# Design review: a minibinder for a Halobacillus sigma factor domain protein

The target is the RNA polymerase sigma factor 70 region 4 type 2 domain-containing protein from Halobacillus.

Target sequence: MAYIHKRMNNRRHKTFNNYVEYHKDMVYQICFSILGCPLVAEEISISVFHQAYIDLCYEESPSVQKDWLHNEIIYQVFDYFEQEKMSKKHPIDINERNNTTLSNEKLSKNEETLRNTLLSLPLTDRIFIVLRNTCSLSAKEVNKIMNKAAC

Starting binder: MSRRLSRLLDRFSPEIRELLEEGFDAAVDVTGDEETAERVIEDTAEVAERVEERTGGDETRVMLVIVAIIEFFKLSVRFRRRRRRRGRRRR

The two are predicted to dock like this:
């Protein structure tokens, strides 16, 4: 019993590590492209994989699909903004608008302008553009993800 | 470029239409896939219309958004190709 349990745990860790290695760059890129803040994008990325690990532990044969991953990313993006609004309860925060300036000095003026242009779009437009172009999802699929996550 | 997309672009000014057509050509060049390029330009045009409505017809802003989306798309294609090549080398 202990030998079989130990081998199953080792296989689950290897499966999870492979899952993380395969998806980590995409997850971070989606989060960063939507949010423009490296620290928040990293925090959400870690949280998404933590939830994937939890689901793996509760299911003997987890079917963590690509669709699940996109849903979880966008759910946590919406949850982040919901928590921010409930915590602050203040007018527009100047620092929130400037949270992308931490690395602007390393970019050309054109690159900075393009990045700020995308970040000026409403959240739903940013999610739409990012998911449509990074994940090759249909417009119907993206809208379904956004509707589900907003609930 | 399809006739549907061409008709969609007719609602924009000549300068914005030309920019979207240039974006289509660039998208085809990067992907080799006219269907994907058509979807990208349709998506871009949809967002551009919303920007035009929100800004009261600020053409400079609309054009800046179009360029930003097309450049983002180009980067996304390069990122996906590096990721897919890495994952497929094991085969």

All structures and outcomes here are a prediction model's assessment of the interface, not laboratory measurements.

## Trial 1: R54H, E71M

The starting binder is the first template, and adding R54H and E71M reduces predicted binding. On binder helix 3, R54 lies against target P122 and forms a salt bridge with D125, whereas histidine holds no lasting contact. On helix 4, M71 meets target L114 just as glutamate does, so the lost bridge is the likelier cause.

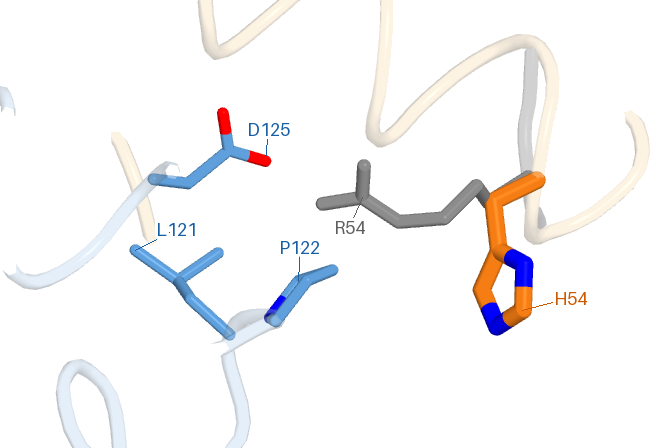
R54H near target L121, P122 and D125, with the old side chain gray, the new one orange and target residues blue. The close-ups each come from a single predicted structure, whose polar contacts are dashed; some don't hold up in repeat predictions, and the text doesn't count them.

## Trial 2: V67K, F72Q

With V67K and F72Q on helix 4, the design is predicted to bind better and becomes the template. F72 rests against target S33, L118, I129, V130 and N133. Glutamine keeps L118 and hydrogen bonds to N133 and T134, while binder S76 gains a bond to the N133 backbone. K67 only grazes target L114, where valine packs. An amide may suit this partly polar site better than a ring, though neither mutation is tested alone.

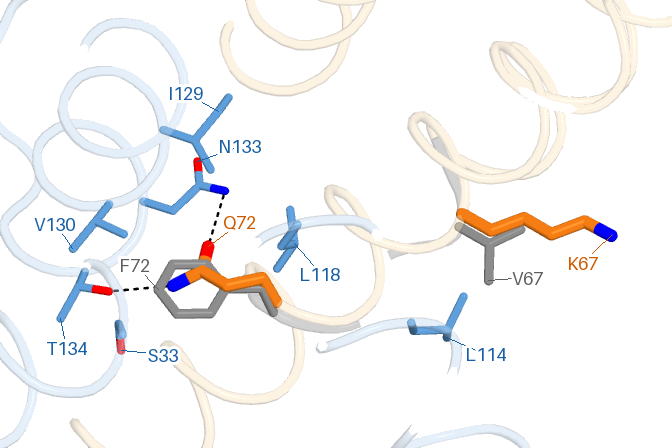
F72Q and V67K with target S33, L114, L118, I129, V130, N133 and T134.

## Trial 3: V47I, E71K

V47I and E71K leave predicted binding unchanged, and the template stands. On helix 3, isoleucine retains valine's contacts with target L121, D125 and I129 but loses F128. K71 turns a like-charge approach to target E111 into a salt bridge. The effects may cancel, or both may be minor.

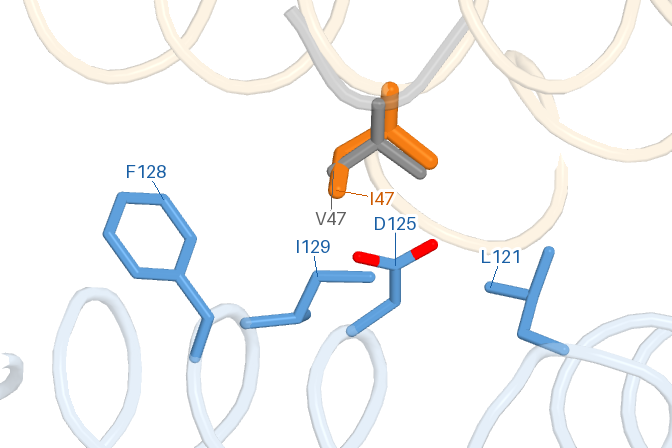
V47I among target L121, D125, F128 and I129.

## Trial 4: A26E, V30A, R83E

The variant carrying A26E, V30A and R83E ranks about the same and is set aside. Binder positions 26 and 30, on helix 2, have no persistent target contact before or after. On helix 4, position 83 trades a backbone hydrogen bond with target Y22 for one with M26, which may cushion the charge reversal.

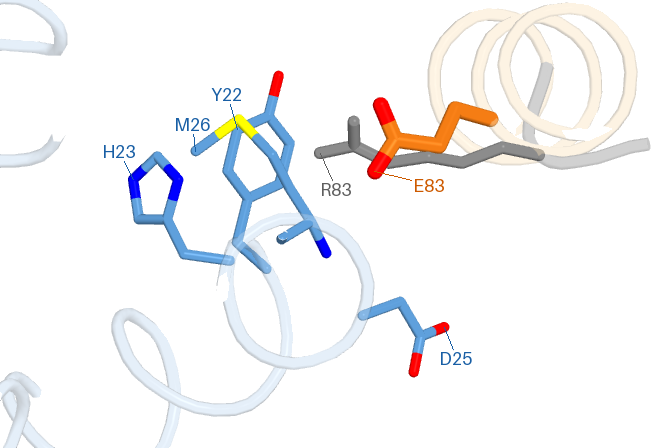
R83E beside target Y22, H23, D25 and M26.

## Trial 5: R50K, S76A, R80Q

The predicted effect of R50K, S76A and R80Q is neutral, so none is kept. Lysine preserves the salt bridge from helix 3 to target D125. On helix 4, A76 and Q80 give up hydrogen bonds to the target N133 backbone but still reach T134, suggesting that those bonds are dispensable.

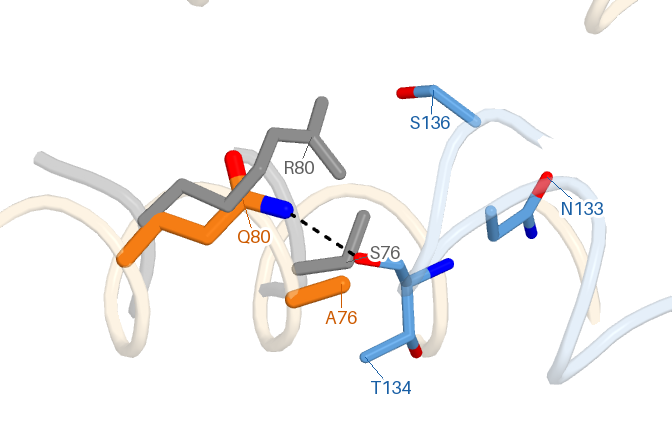
R80Q and S76A near target N133, T134 and S136.

## Trial 6: L75Q, R88I, R89D

Together, L75Q, R88I and R89D improve predicted binding, giving a new template. In the binder's terminal loop, neither arginine engages the target steadily, but I88 packs against target Y22 and D89 hydrogen bonds to it. Binder R83 also gains packing and a salt bridge with target D25. Position 75 on helix 4 stays out of contact. The benefit plausibly comes from serving both the nonpolar and polar character of tyrosine, although no mutation is isolated.

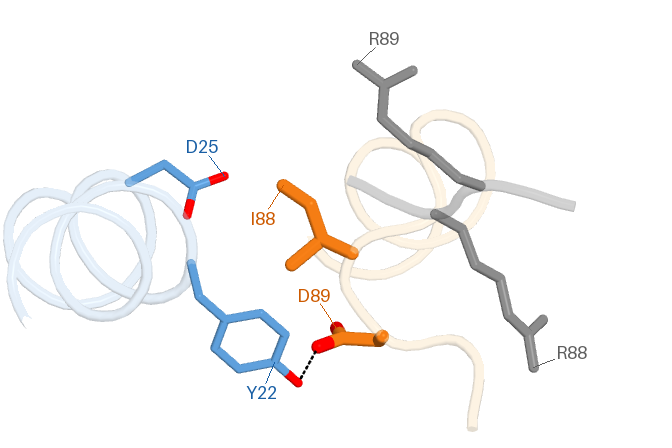
R88I and R89D near target Y22 and D25, with the old binder overlaid on the new pose.

## Trial 7: E46D, R50Q, E71A

E46D, R50Q and E71A are expected to hurt as a set and are dropped. Neutral Q50 loses the salt bridge to target D125, D46 on helix 3 loses a faint touch on F128, and A71 only brushes L114. Binder V47 also leaves target F128, and binder R83 leaves D25. These losses apparently outweigh any relief of repulsion from target E111.

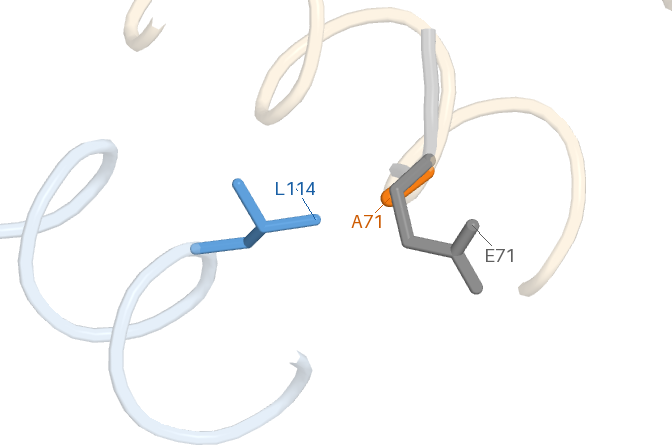
E71A next to target L114.

## Trial 8: R50H, F73M

Combining R50H with F73M ranks far worse, leaving the template in place. There, R50 pairs with target D125, and F73 on helix 4 leans on N133. The variant cannot be placed reliably, so its contacts are unknown. Histidine, shorter and mostly uncharged, probably replaces arginine less well than lysine does, but losing the F73 ring may matter too.

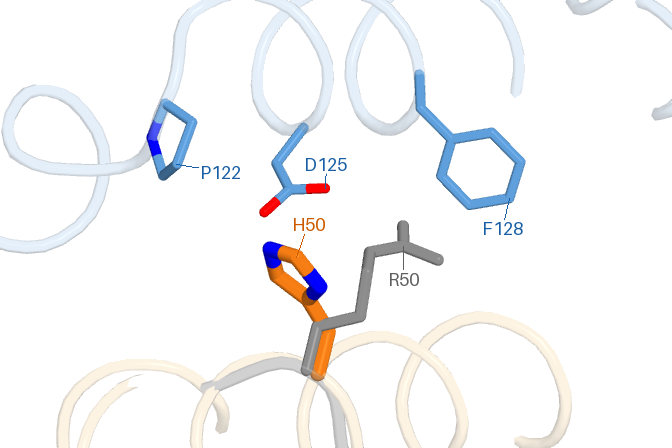
R50H near target P122, D125 and F128, with the variant overlaid on the template's pose.

## Trial 9: V65L, F73H, R83Q

Predicted binding falls sharply with V65L, F73H and R83Q, all on helix 4, and they are discarded. L65 adds target T117 to its L121 contact, but H73 scarcely reaches N133, and Q83 loses the Y22 hydrogen bond and D25 salt bridge. Binder K67 and A68 also lose target L114 and L118, respectively. Since the earlier template tolerates R83E, disturbed packing around positions 65 and 73 seems the stronger explanation.

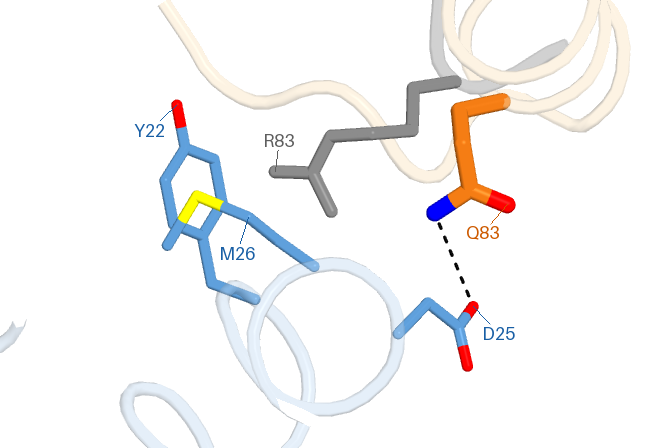
R83Q beside target Y22, D25 and M26.

## Trial 10: V40I, D43Q, R61L

V40I, D43Q and R61L have a strongly negative predicted effect and are not adopted. On the template's helix 3, V40 skims target N133, while D43 contacts F128 and forms a salt bridge with R132. On helix 4, R61 hydrogen bonds to target S120. The variant has no dependable pose, so blaming the loss of these polar interactions is only an inference.

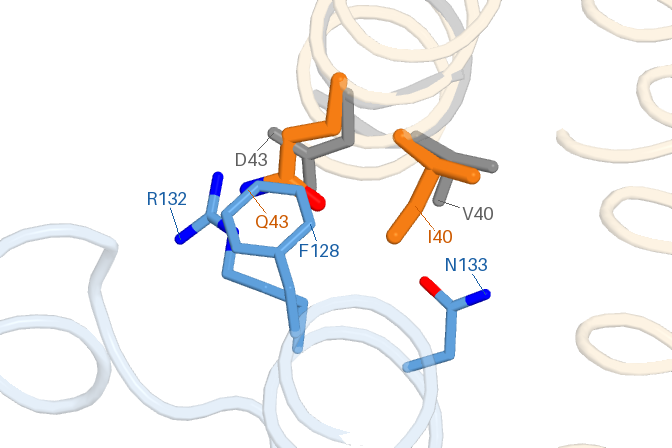
D43Q and V40I near target F128, R132 and N133, with the variant overlaid on the template's pose.

## Trial 11: R80M, I88V

After R80M and I88V, predicted binding is essentially unchanged, and the template stays. Methionine exchanges backbone hydrogen bonds with target N133 and T134 for packing against M26. The smaller V88 lets go of target Y22, and binder R83 loses D25. The new nonpolar contact may offset these losses.

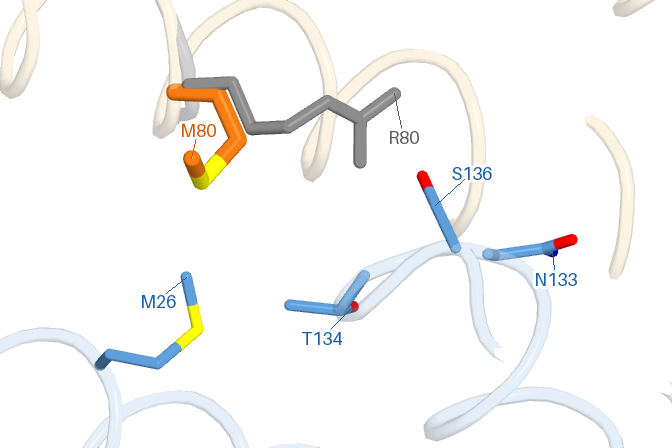
R80M among target M26, N133, T134 and S136.

## Trial 12: R61K, R83M

A design with R61K and R83M ranks about level with the template and does not replace it. Lysine maintains the hydrogen bond to target S120. M83 still lies against target D25, without the salt bridge or the Y22 hydrogen bond, suggesting that position 83 need not be charged.

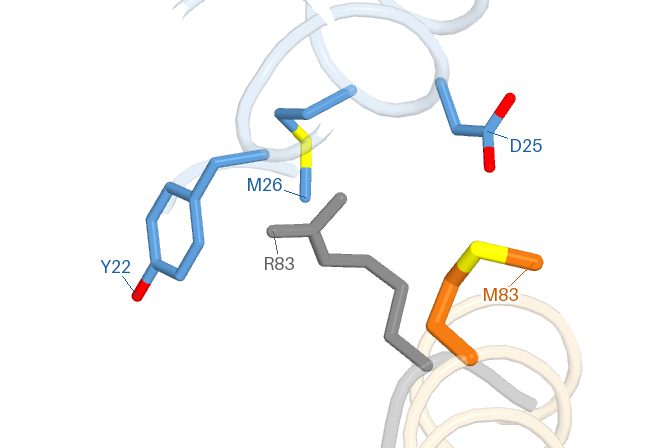
R83M beside target Y22, D25 and M26.

## Trial 13: D43H, I69Y, R83Y

With D43H, I69Y and R83Y, the binder is predicted to bind far worse, so the template holds. H43 replaces the salt bridge to target R132 with a hydrogen bond and loses F128. On helix 4, Y69 extends beyond target I129 to R132 and N133, while Y83 keeps its contacts except the D25 bridge. The pose shifts, separating binder R50 from target D125 and binder R61 from S120, though binder E46 now pairs with R132. Bulk at 69 or lost charge at 43 could drive the movement.

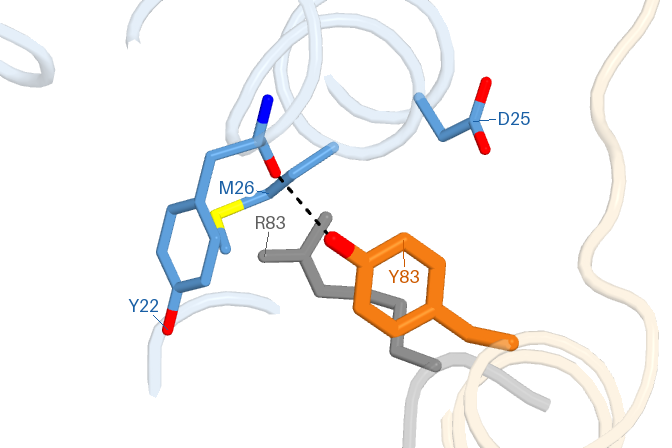
R83Y beside target Y22, D25 and M26.

## Trial 14: R39K, L64M, R80K

R39K, L64M and R80K are expected neither to help nor to hurt, and are left out. On helix 3, K39 loses arginine's hydrogen bond and packing with target R132, but perhaps also eases repulsion. On helix 4, position 64 remains marginal near target L114 and T117, and K80 keeps the backbone bond to N133 but not T134.

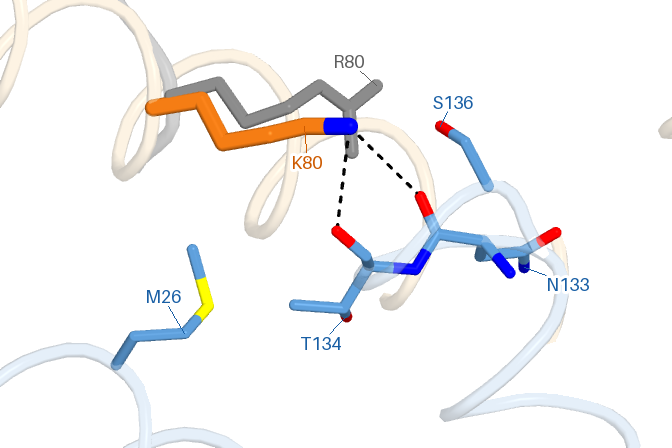
R80K among target M26, N133, T134 and S136.

## Trial 15: R54H, L64I, F79W

R54H, L64I and F79W greatly reduce predicted binding and are rejected. H54 keeps target P122 but offers D125 a hydrogen bond in place of a salt bridge. I64 settles against target T113. On helix 4, F79 spans target D25, M26, Q29 and T134, whereas tryptophan retains only D25, and binder K67 and R83 lose contacts too. The larger ring may fit poorly, compounding the lost charge at 54.

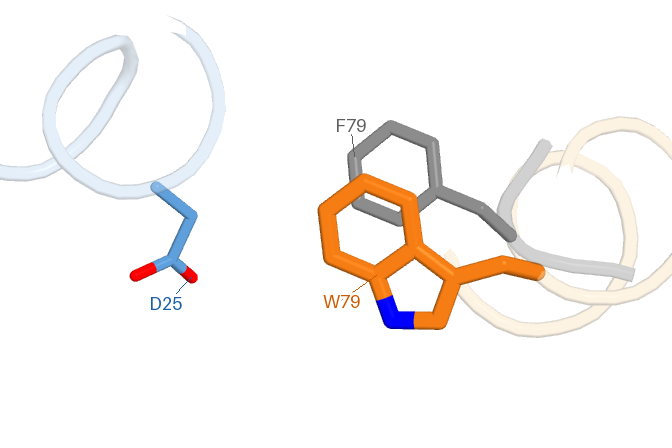
F79W near target D25, with the old binder overlaid on the new pose.

## Trial 16: I69D, F73N, R80N

The I69D, F73N and R80N variant ranks far worse and is not carried forward. In the template, these positions meet target I129, N133 and the N133–T134 backbone, respectively. No trustworthy pose emerges to show new contacts. Burying a charge against I129 and removing the F73 ring are the likelier costs, since position 80 tolerates other substitutions.

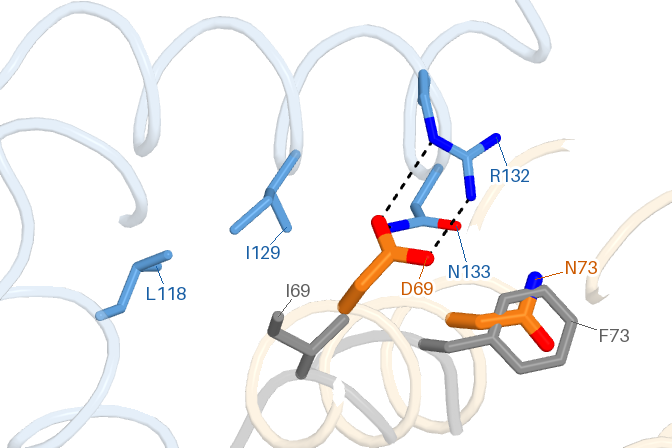
I69D and F73N near target L118, I129, R132 and N133.

## The final design and what the target wants

The best design is the template from trial 6, carrying V67K, F72Q, L75Q, R88I and R89D. It ranks better than the start, and its interface is confidently predicted.

Final binder: MSRRLSRLLDRFSPEIRELLEEGFDAAVDVTGDEETAERVIEDTAEVAERVEERTGGDETRVMLVIKAIIEQFKQSVRFRRRRRRRGIDRR

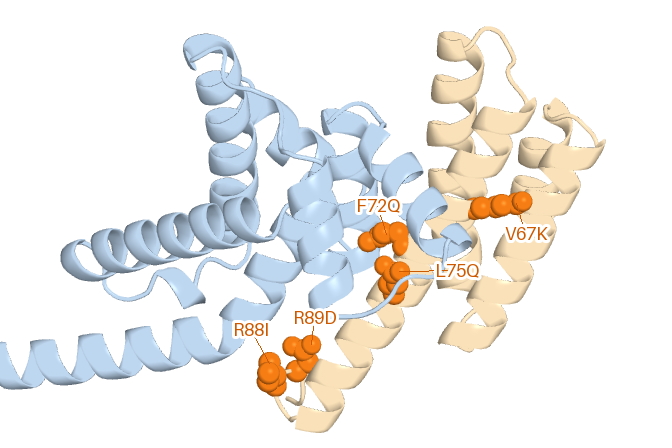
The final complex, with the target pale blue, the binder pale orange and side chains that differ from the start as orange spheres.

Because mutations come in groups, preferences at single positions are inferred. On binder helix 3, the predictions favor an acid at 43 facing target R132, an aliphatic residue at 47 against I129, and positive charges at 50 and 54 facing D125.

On helix 4, they favor compact nonpolar residues at 65, 68 and 69 against target L114, L118, L121 and I129. They also favor glutamine at 72 for target N133 and T134, phenylalanine at 73 and 79, and a long hydrogen bond donor at 61 for S120. In the binder's tail, a nonpolar residue at 88 and an acid at 89 appear to suit target Y22. Binder positions 76, 80 and 83 look more permissive.

The predictions argue against removing the charges at binder positions 43, 50 and 54, placing a charge or large ring at 69, replacing F73, or enlarging F79.